Scientist: The target is mitochondrial glutaredoxin-2 from Bdelloidea: MRVCRGKNAFYPFDGFLPIQLKKPFHSDTTKMPSAAEHIQELIHQYPVVVFSKSTCPYCRTAKKLLSKYNLEDKYYVLELNELSNTDEYQDELKNLTDDRTVPRIFIGGKCIGDEEDLENLEKQGDLTVLLKKHKAIEDL

The starting nanobody, numbered sequentially, is: EVQLQASGGGLVQAGGSLRLSCAASRSIFSINVLGWYRQAPGKQRELVASIFITGFTFYPDSVKGRFAISRDNAENTVYLQMNSLKPEDTAVYYCNTGGGGPGGFWGQGTQVTVSS

Predicted complex (target, then binder):
């Protein structure tokens, strides 16, 4: 099963640095679509991000699978059906990952695919490795 | 785990203002995203504001320009300033971290009622 092909490549330095290590910057001088900026902020702030619709069975299955791991504050879910502009988010996910469907799952800022891709990673033992690599769970 | 509890709701006339508070069970200094949500009876829960540790804020068009989210790390509190309130803003308001994830704690929230 192929993971996403988007341009969201792994950066040389992770984007998990706390805001307090950067100089304060409150200007919004960089203009990008609101949905795109929101998505980028999320995938850089959390090791695990799921873009989801709460009414979608596949989304619930993916979230249940991830709940087996003690992700605590390393995990964020954005429920797109709780937003007034759901289509804009799905369009941006398509631009980023070549797929607008949910669930859309990111680990370490990189799209790993949908629910089926997540299941395949877990079955092969690769999900645990990937979660440890991105410090979403402890490395024992 | 952080538990977040919303308060400060009440009855207010259209055009009025309210400030909601979200108290955390422990330090919010390192929490990357904190959000305000609302749900009216029979309606889908709606995200109405988010504040990121980076300073980025998000508002849907329905409240943009009327609502302002802020955080006070020293007080372990997130605020939602609501201005120019409309009857359609009537809802129970919640704060949360982790978005709509299955492990999120939603608590009881705080009722806001906007009369015409």

Colleague: All structures and binding outcomes here are computed predictions, and none is measured in an assay.

Scientist: The first mutant has V to I at position 33, T to L at 54 and F to I at 58. Binder V33 rests against target Y46 and Y76, with a backbone hydrogen bond to Y46; T54 hydrogen-bonds to target E41; F58 contacts target H38 and L83. Does the grip weaken or strengthen?

Colleague: It is predicted to weaken greatly, with no reliable pose. Losing a hydroxyl or an aromatic ring could matter, but the substitutions cannot be separated.

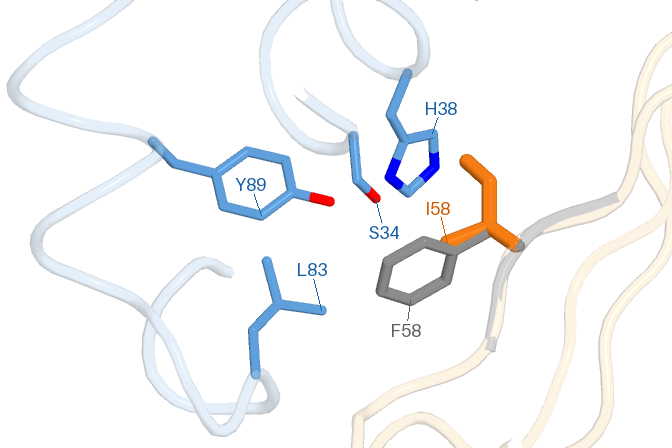
F to I at 58, overlaid on the earlier pose near H38 and L83, with the old side chain gray, the new orange and target residues blue. Each close-up shows one of several predicted models, with close polar atoms joined by dashes; the description keeps to bonds found in a majority of the models.

Scientist: Would it bind better or worse with only F to K at 58, the CDR2 ring against target H38 and L83?

Colleague: Much worse, the prediction says, and its placement is uncertain. A flexible, charged chain probably replaces that flat, nonpolar surface poorly.

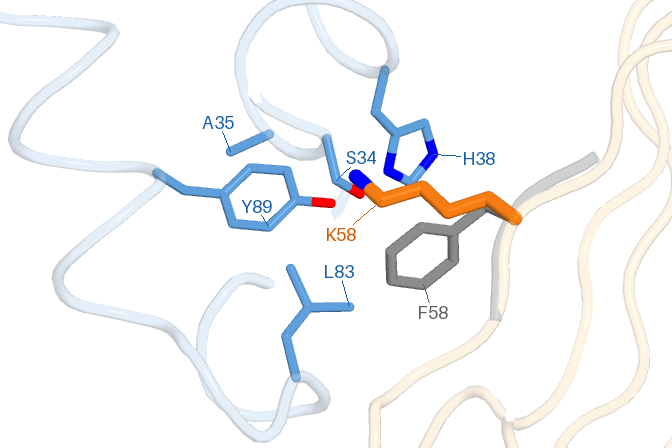
F to K at 58, overlaid on the earlier pose near target H38 and L83.

Scientist: What happens with L to M at 34, a CDR1 residue with no steady target contact?

Colleague: Predicted binding improves, making this the parent sequence. M34 makes no steady contact either. Binder R45 gains contact with target E82, while binder F58 leaves target L83 and binder G98 loses its backbone bond to target V77. The benefit may be indirect; these contacts don't explain it.

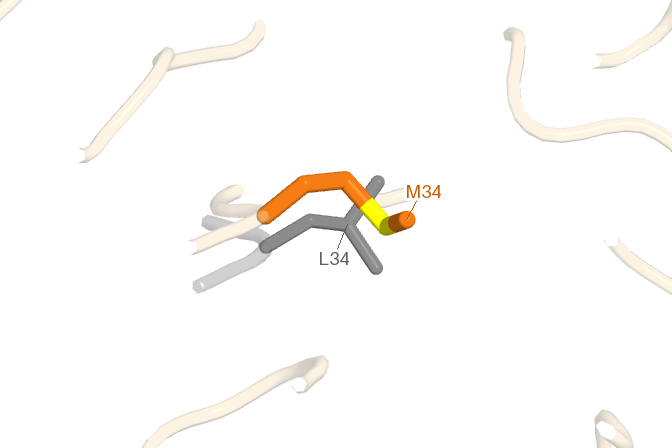
L to M at 34, with no target residue close enough to draw.

Scientist: Take I to L at 53, F to R at 56 and F to S at 58. I53 grazes target Q45, F56 lies against target E37, H38 and E41, and F58 now meets target H38 and Y89. Does recognition improve?

Colleague: No, predicted recognition worsens sharply, without a dependable pose. Arginine might seem suited to those glutamates, but stripping the rings from around H38 plausibly costs more. No substitution can be blamed individually.

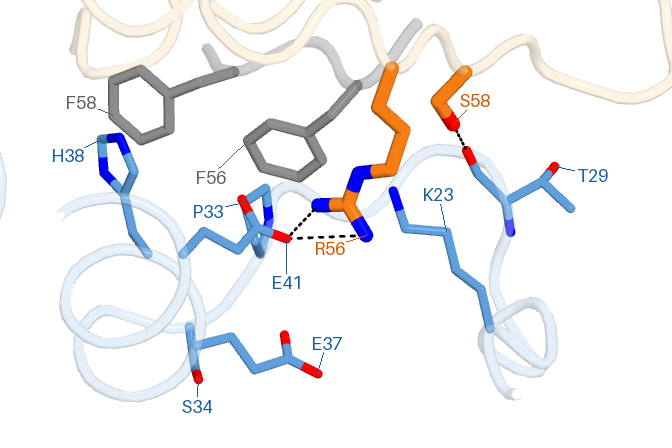
F to R at 56 and F to S at 58, near target E37, H38 and E41.

Scientist: Consider N to L at 32 with G to Y at 101. N32 hydrogen-bonds to the backbone of target Q45 and touches Y46; G101 skims target V77. Does that raise, lower or preserve binding?

Colleague: It lowers predicted binding greatly, leaving the pose unresolved. Leucine's side chain cannot make that hydrogen bond, and tyrosine may crowd CDR3. Either could be responsible.

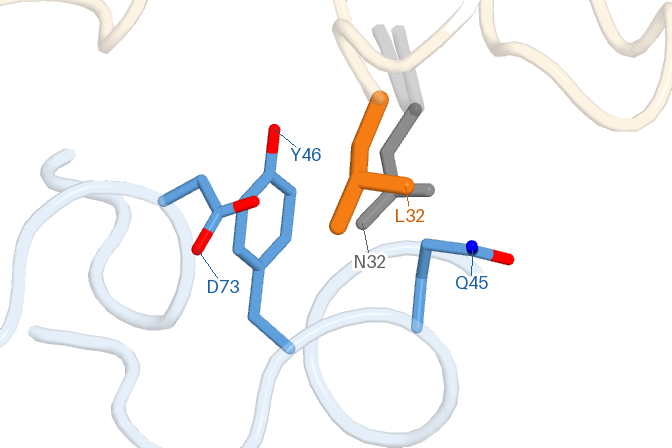
N to L at 32, near target Q45 and Y46.

Scientist: Give me a call on V to T at 33, which sits against target Y46 and Y76: keep, cut or indifferent?

Colleague: Cut; predicted binding worsens. T33 retains those contacts and hydrogen-bonds to Q45 and Y46. Binder N32 gains a bond to Y46, but loses its packing there and its bond to Q45's backbone. Binder I31 and I53 gain contacts, while F56 leaves target H38. The new bonds seemingly don't repay the rearrangement.

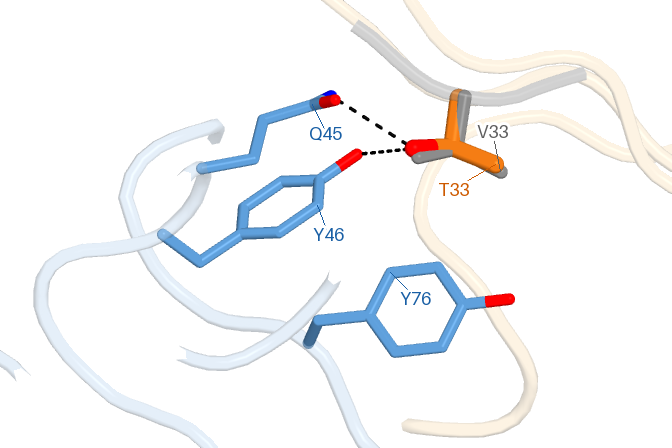
V to T at 33, near target Q45, Y46 and Y76.

Scientist: G100 in CDR3 forms a backbone-to-backbone hydrogen bond with target V77. Does G to W at 100 weaken or strengthen the grip?

Colleague: The modelled grip weakens drastically, and no trustworthy pose emerges. Lying this close to a target strand probably leaves little room for tryptophan.

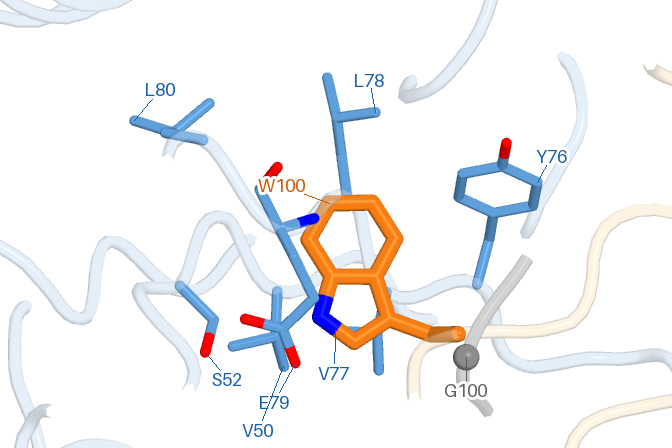
G to W at 100, overlaid on the earlier pose near target Y76, V77 and L78.

Scientist: Better or worse after F to L at 58, replacing the ring against target H38 and Y89?

Colleague: Far worse in the prediction, with no settled pose. Leucine is still hydrophobic, so the site appears to need phenylalanine's size or flat shape too.

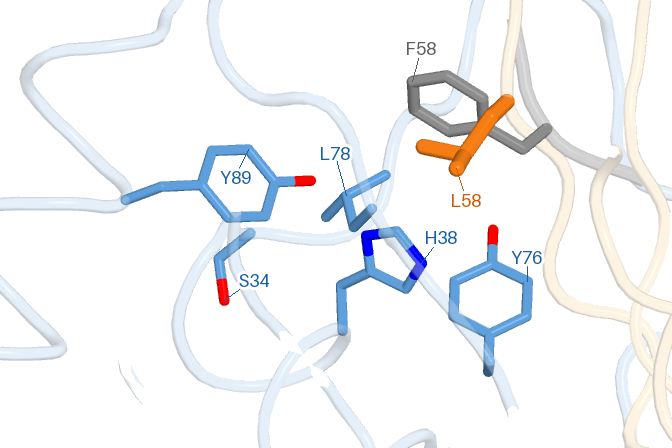
F to L at 58, near target H38 and Y89.

Scientist: What happens with V to T at 33 plus I to K at 53? V33 contacts target Y46 and Y76, and I53 only brushes Q45.

Colleague: Predicted binding deteriorates severely, and the pose becomes unreliable. Threonine alone costs less, so lysine seems to add harm, though I53's faint contact doesn't explain why.

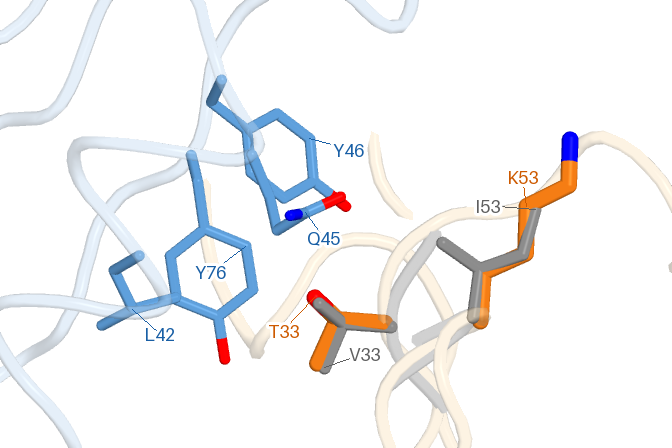
V to T at 33 and I to K at 53, overlaid on the earlier pose near target Q45, Y46 and Y76.

Scientist: G103 in CDR3 just reaches target E72. Does G to K at 103 improve recognition?

Colleague: No, predicted recognition worsens. Lysine still only grazes E72, forming no salt bridge, and binder R45 loses target E82. The loop may pay for losing glycine's flexibility without gaining a charge pair.

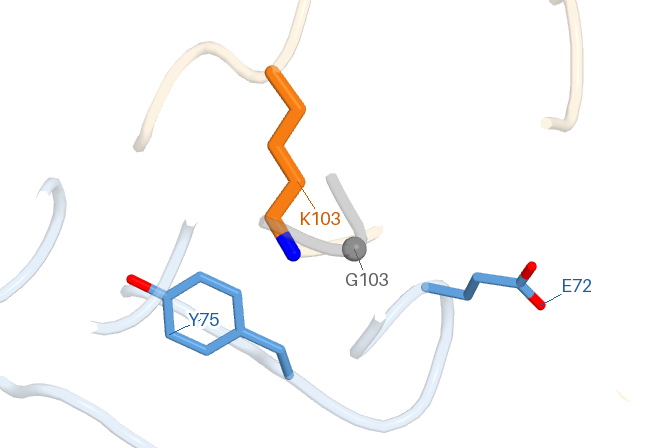
G to K at 103 near target E72 and Y75, with the old binder overlaid on the new pose.

Scientist: Consider Y to H at 59 with G to N at 98. Y59 has no steady contact; G98 lightly touches target Y46, Y75, Y76 and V77. Is binding raised, lowered or preserved?

Colleague: Raised, by prediction, so this becomes the parent sequence. N98 hydrogen-bonds to Y46 and nestles against it, while H59 grazes target S34. Binder Q44 gains a hydrogen bond to target N81 and F58 regains target L83, although R45 loses target E82. Asparagine's short amide looks well suited to Y46, but its contribution isn't isolated.

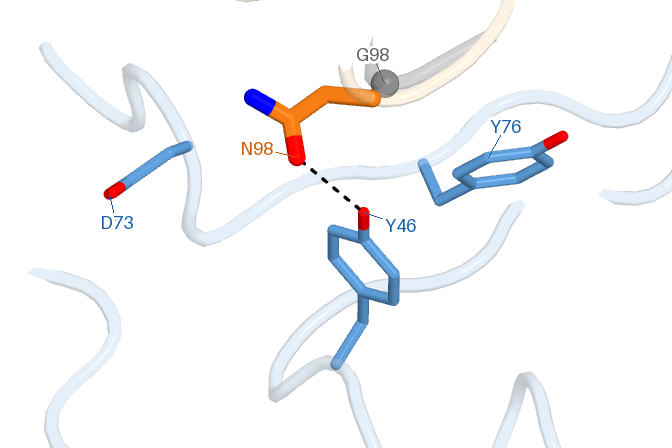
G to N at 98, near target Y46, D73 and Y76.

Scientist: Your call on F to R at 52, T to Q at 54 and G to N at 103? F52 covers target H38, E41, L42 and Q45; T54 hydrogen-bonds to E41 and touches Q45; G103 skims target E72.

Colleague: Cut; predicted binding falls steeply, with no credible pose. The helix may need the ring and the short hydroxyl side chain, but any of these substitutions could contribute.

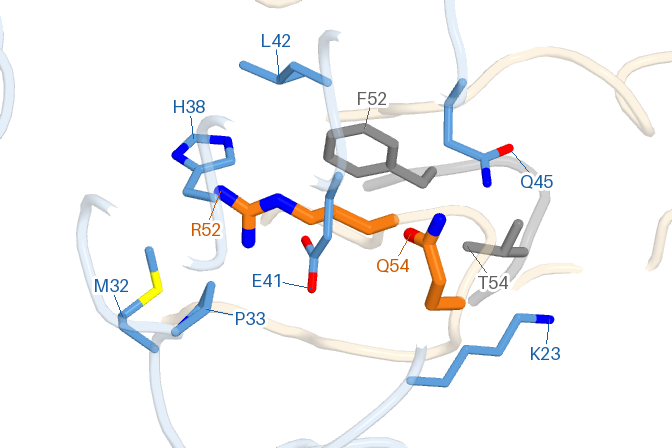
F to R at 52 and T to Q at 54, near target H38, E41, L42 and Q45.

Scientist: Does V to T at 33 with T to I at 57 weaken or strengthen the grip? V33 contacts target Y46 and Y76, with its backbone bonded to Y46; T57 has no steady partner.

Colleague: The predicted grip weakens greatly. T33 adds hydrogen bonds to Q45 and Y46 but stops packing against Y46, and I57 merely brushes target P33. Binder N32 loses Q45 and Y46, and F58 loses target Y89, so both loops may be unsettled.

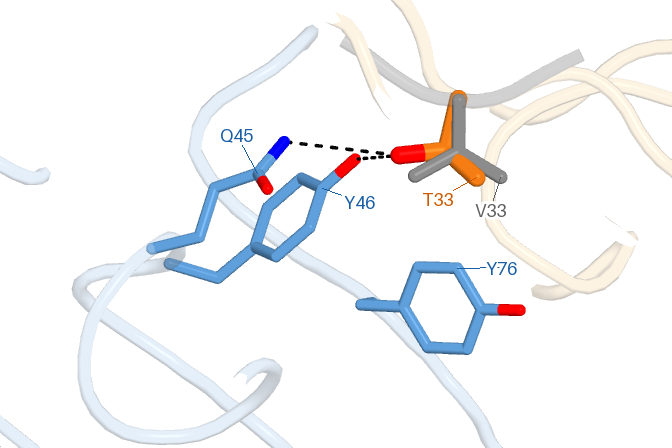
V to T at 33, near target Q45, Y46 and Y76.

Scientist: Would this parent sequence bind better or worse with just V to T at 33, against those same tyrosines?

Colleague: Worse, as predicted, though less so than with I57. T33 keeps both tyrosines and bonds to target Q45 and Y46, while binder N32 again loses its hold. These neighbours may compete for Q45.

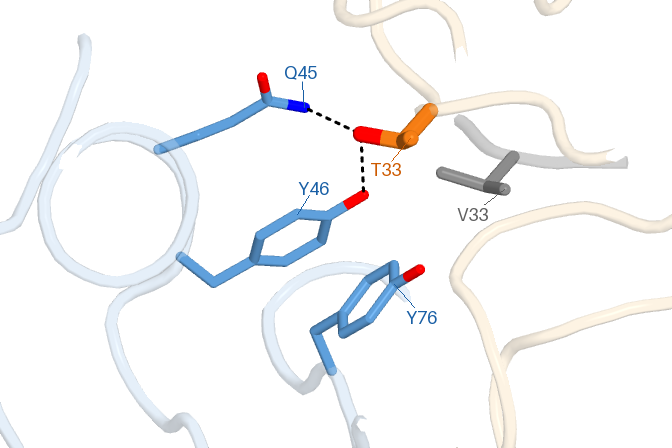
V to T at 33, beside target Q45, Y46 and Y76.

Scientist: What happens with F to S at 29, V to T at 33 and T to I at 57? F29 and T57 lack steady contacts; V33 meets target Y46 and Y76.

Colleague: Predicted binding improves, and all three are carried forward. T33 bonds to Y46 and rests against Y76, with no bond to Q45, and binder N32 keeps its contacts. I57 grazes target P33; binder F58 loses target L83, and G100 its bond to target V77. The same mutant without S29 fares far worse, so serine makes the difference. Having no steady target contact, it perhaps lets CDR1 settle differently.

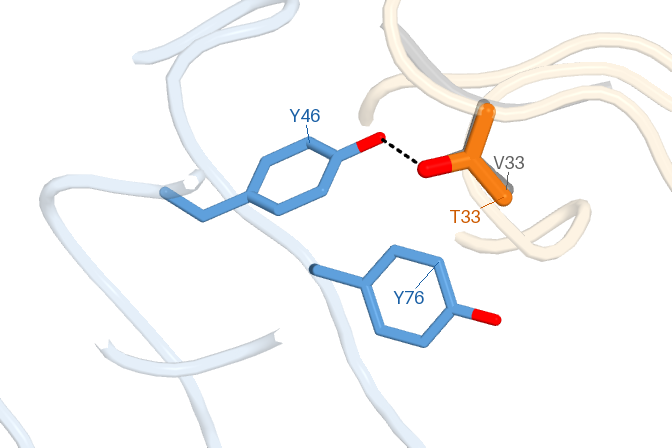
V to T at 33, near target Y46 and Y76.

Scientist: Which design is best overall?

Colleague: That last mutant, with a confident pose and far better predicted binding than the start: EVQLQASGGGLVQAGGSLRLSCAASRSISSINTMGWYRQAPGKQRELVASIFITGFIFHPDSVKGRFAISRDNAENTVYLQMNSLKPEDTAVYYCNTNGGGPGGFWGQGTQVTVSS

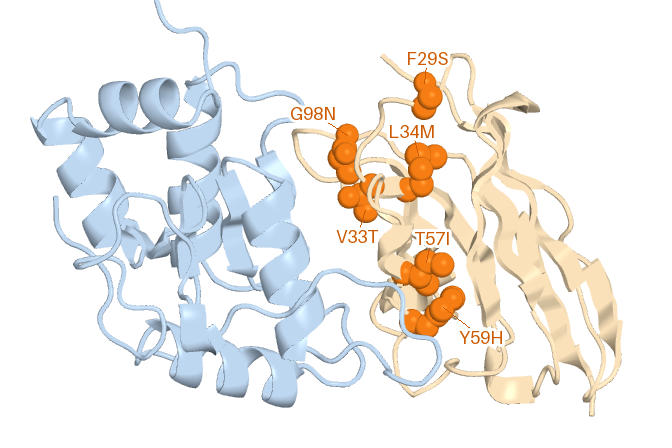
The final complex, with the target pale blue, the binder pale orange and side chains differing from the start as orange spheres.

Scientist: What does this target want from a binder?

Colleague: The predictions favor aromatic cover for the target's helix around H38 and E41, from binder F52, F56 and F58, with T54's hydroxyl bonding to E41. The case is clearest at 58, where leucine or lysine alone is very costly.

Around target Q45 and Y46, they favor compact hydrogen-bonding side chains: binder N32, N98 and T33, the last helping only in the mutant with S29. Binder M34 helps without steady contact. Framework residues Y37, Q44, R45 and L47 hold the target's N81 to L83 loop, including a salt bridge from R45 to E82.

They disfavor tryptophan at binder position 100, lysine at 103, and new hydrogen bonds that come at the expense of N32's hold.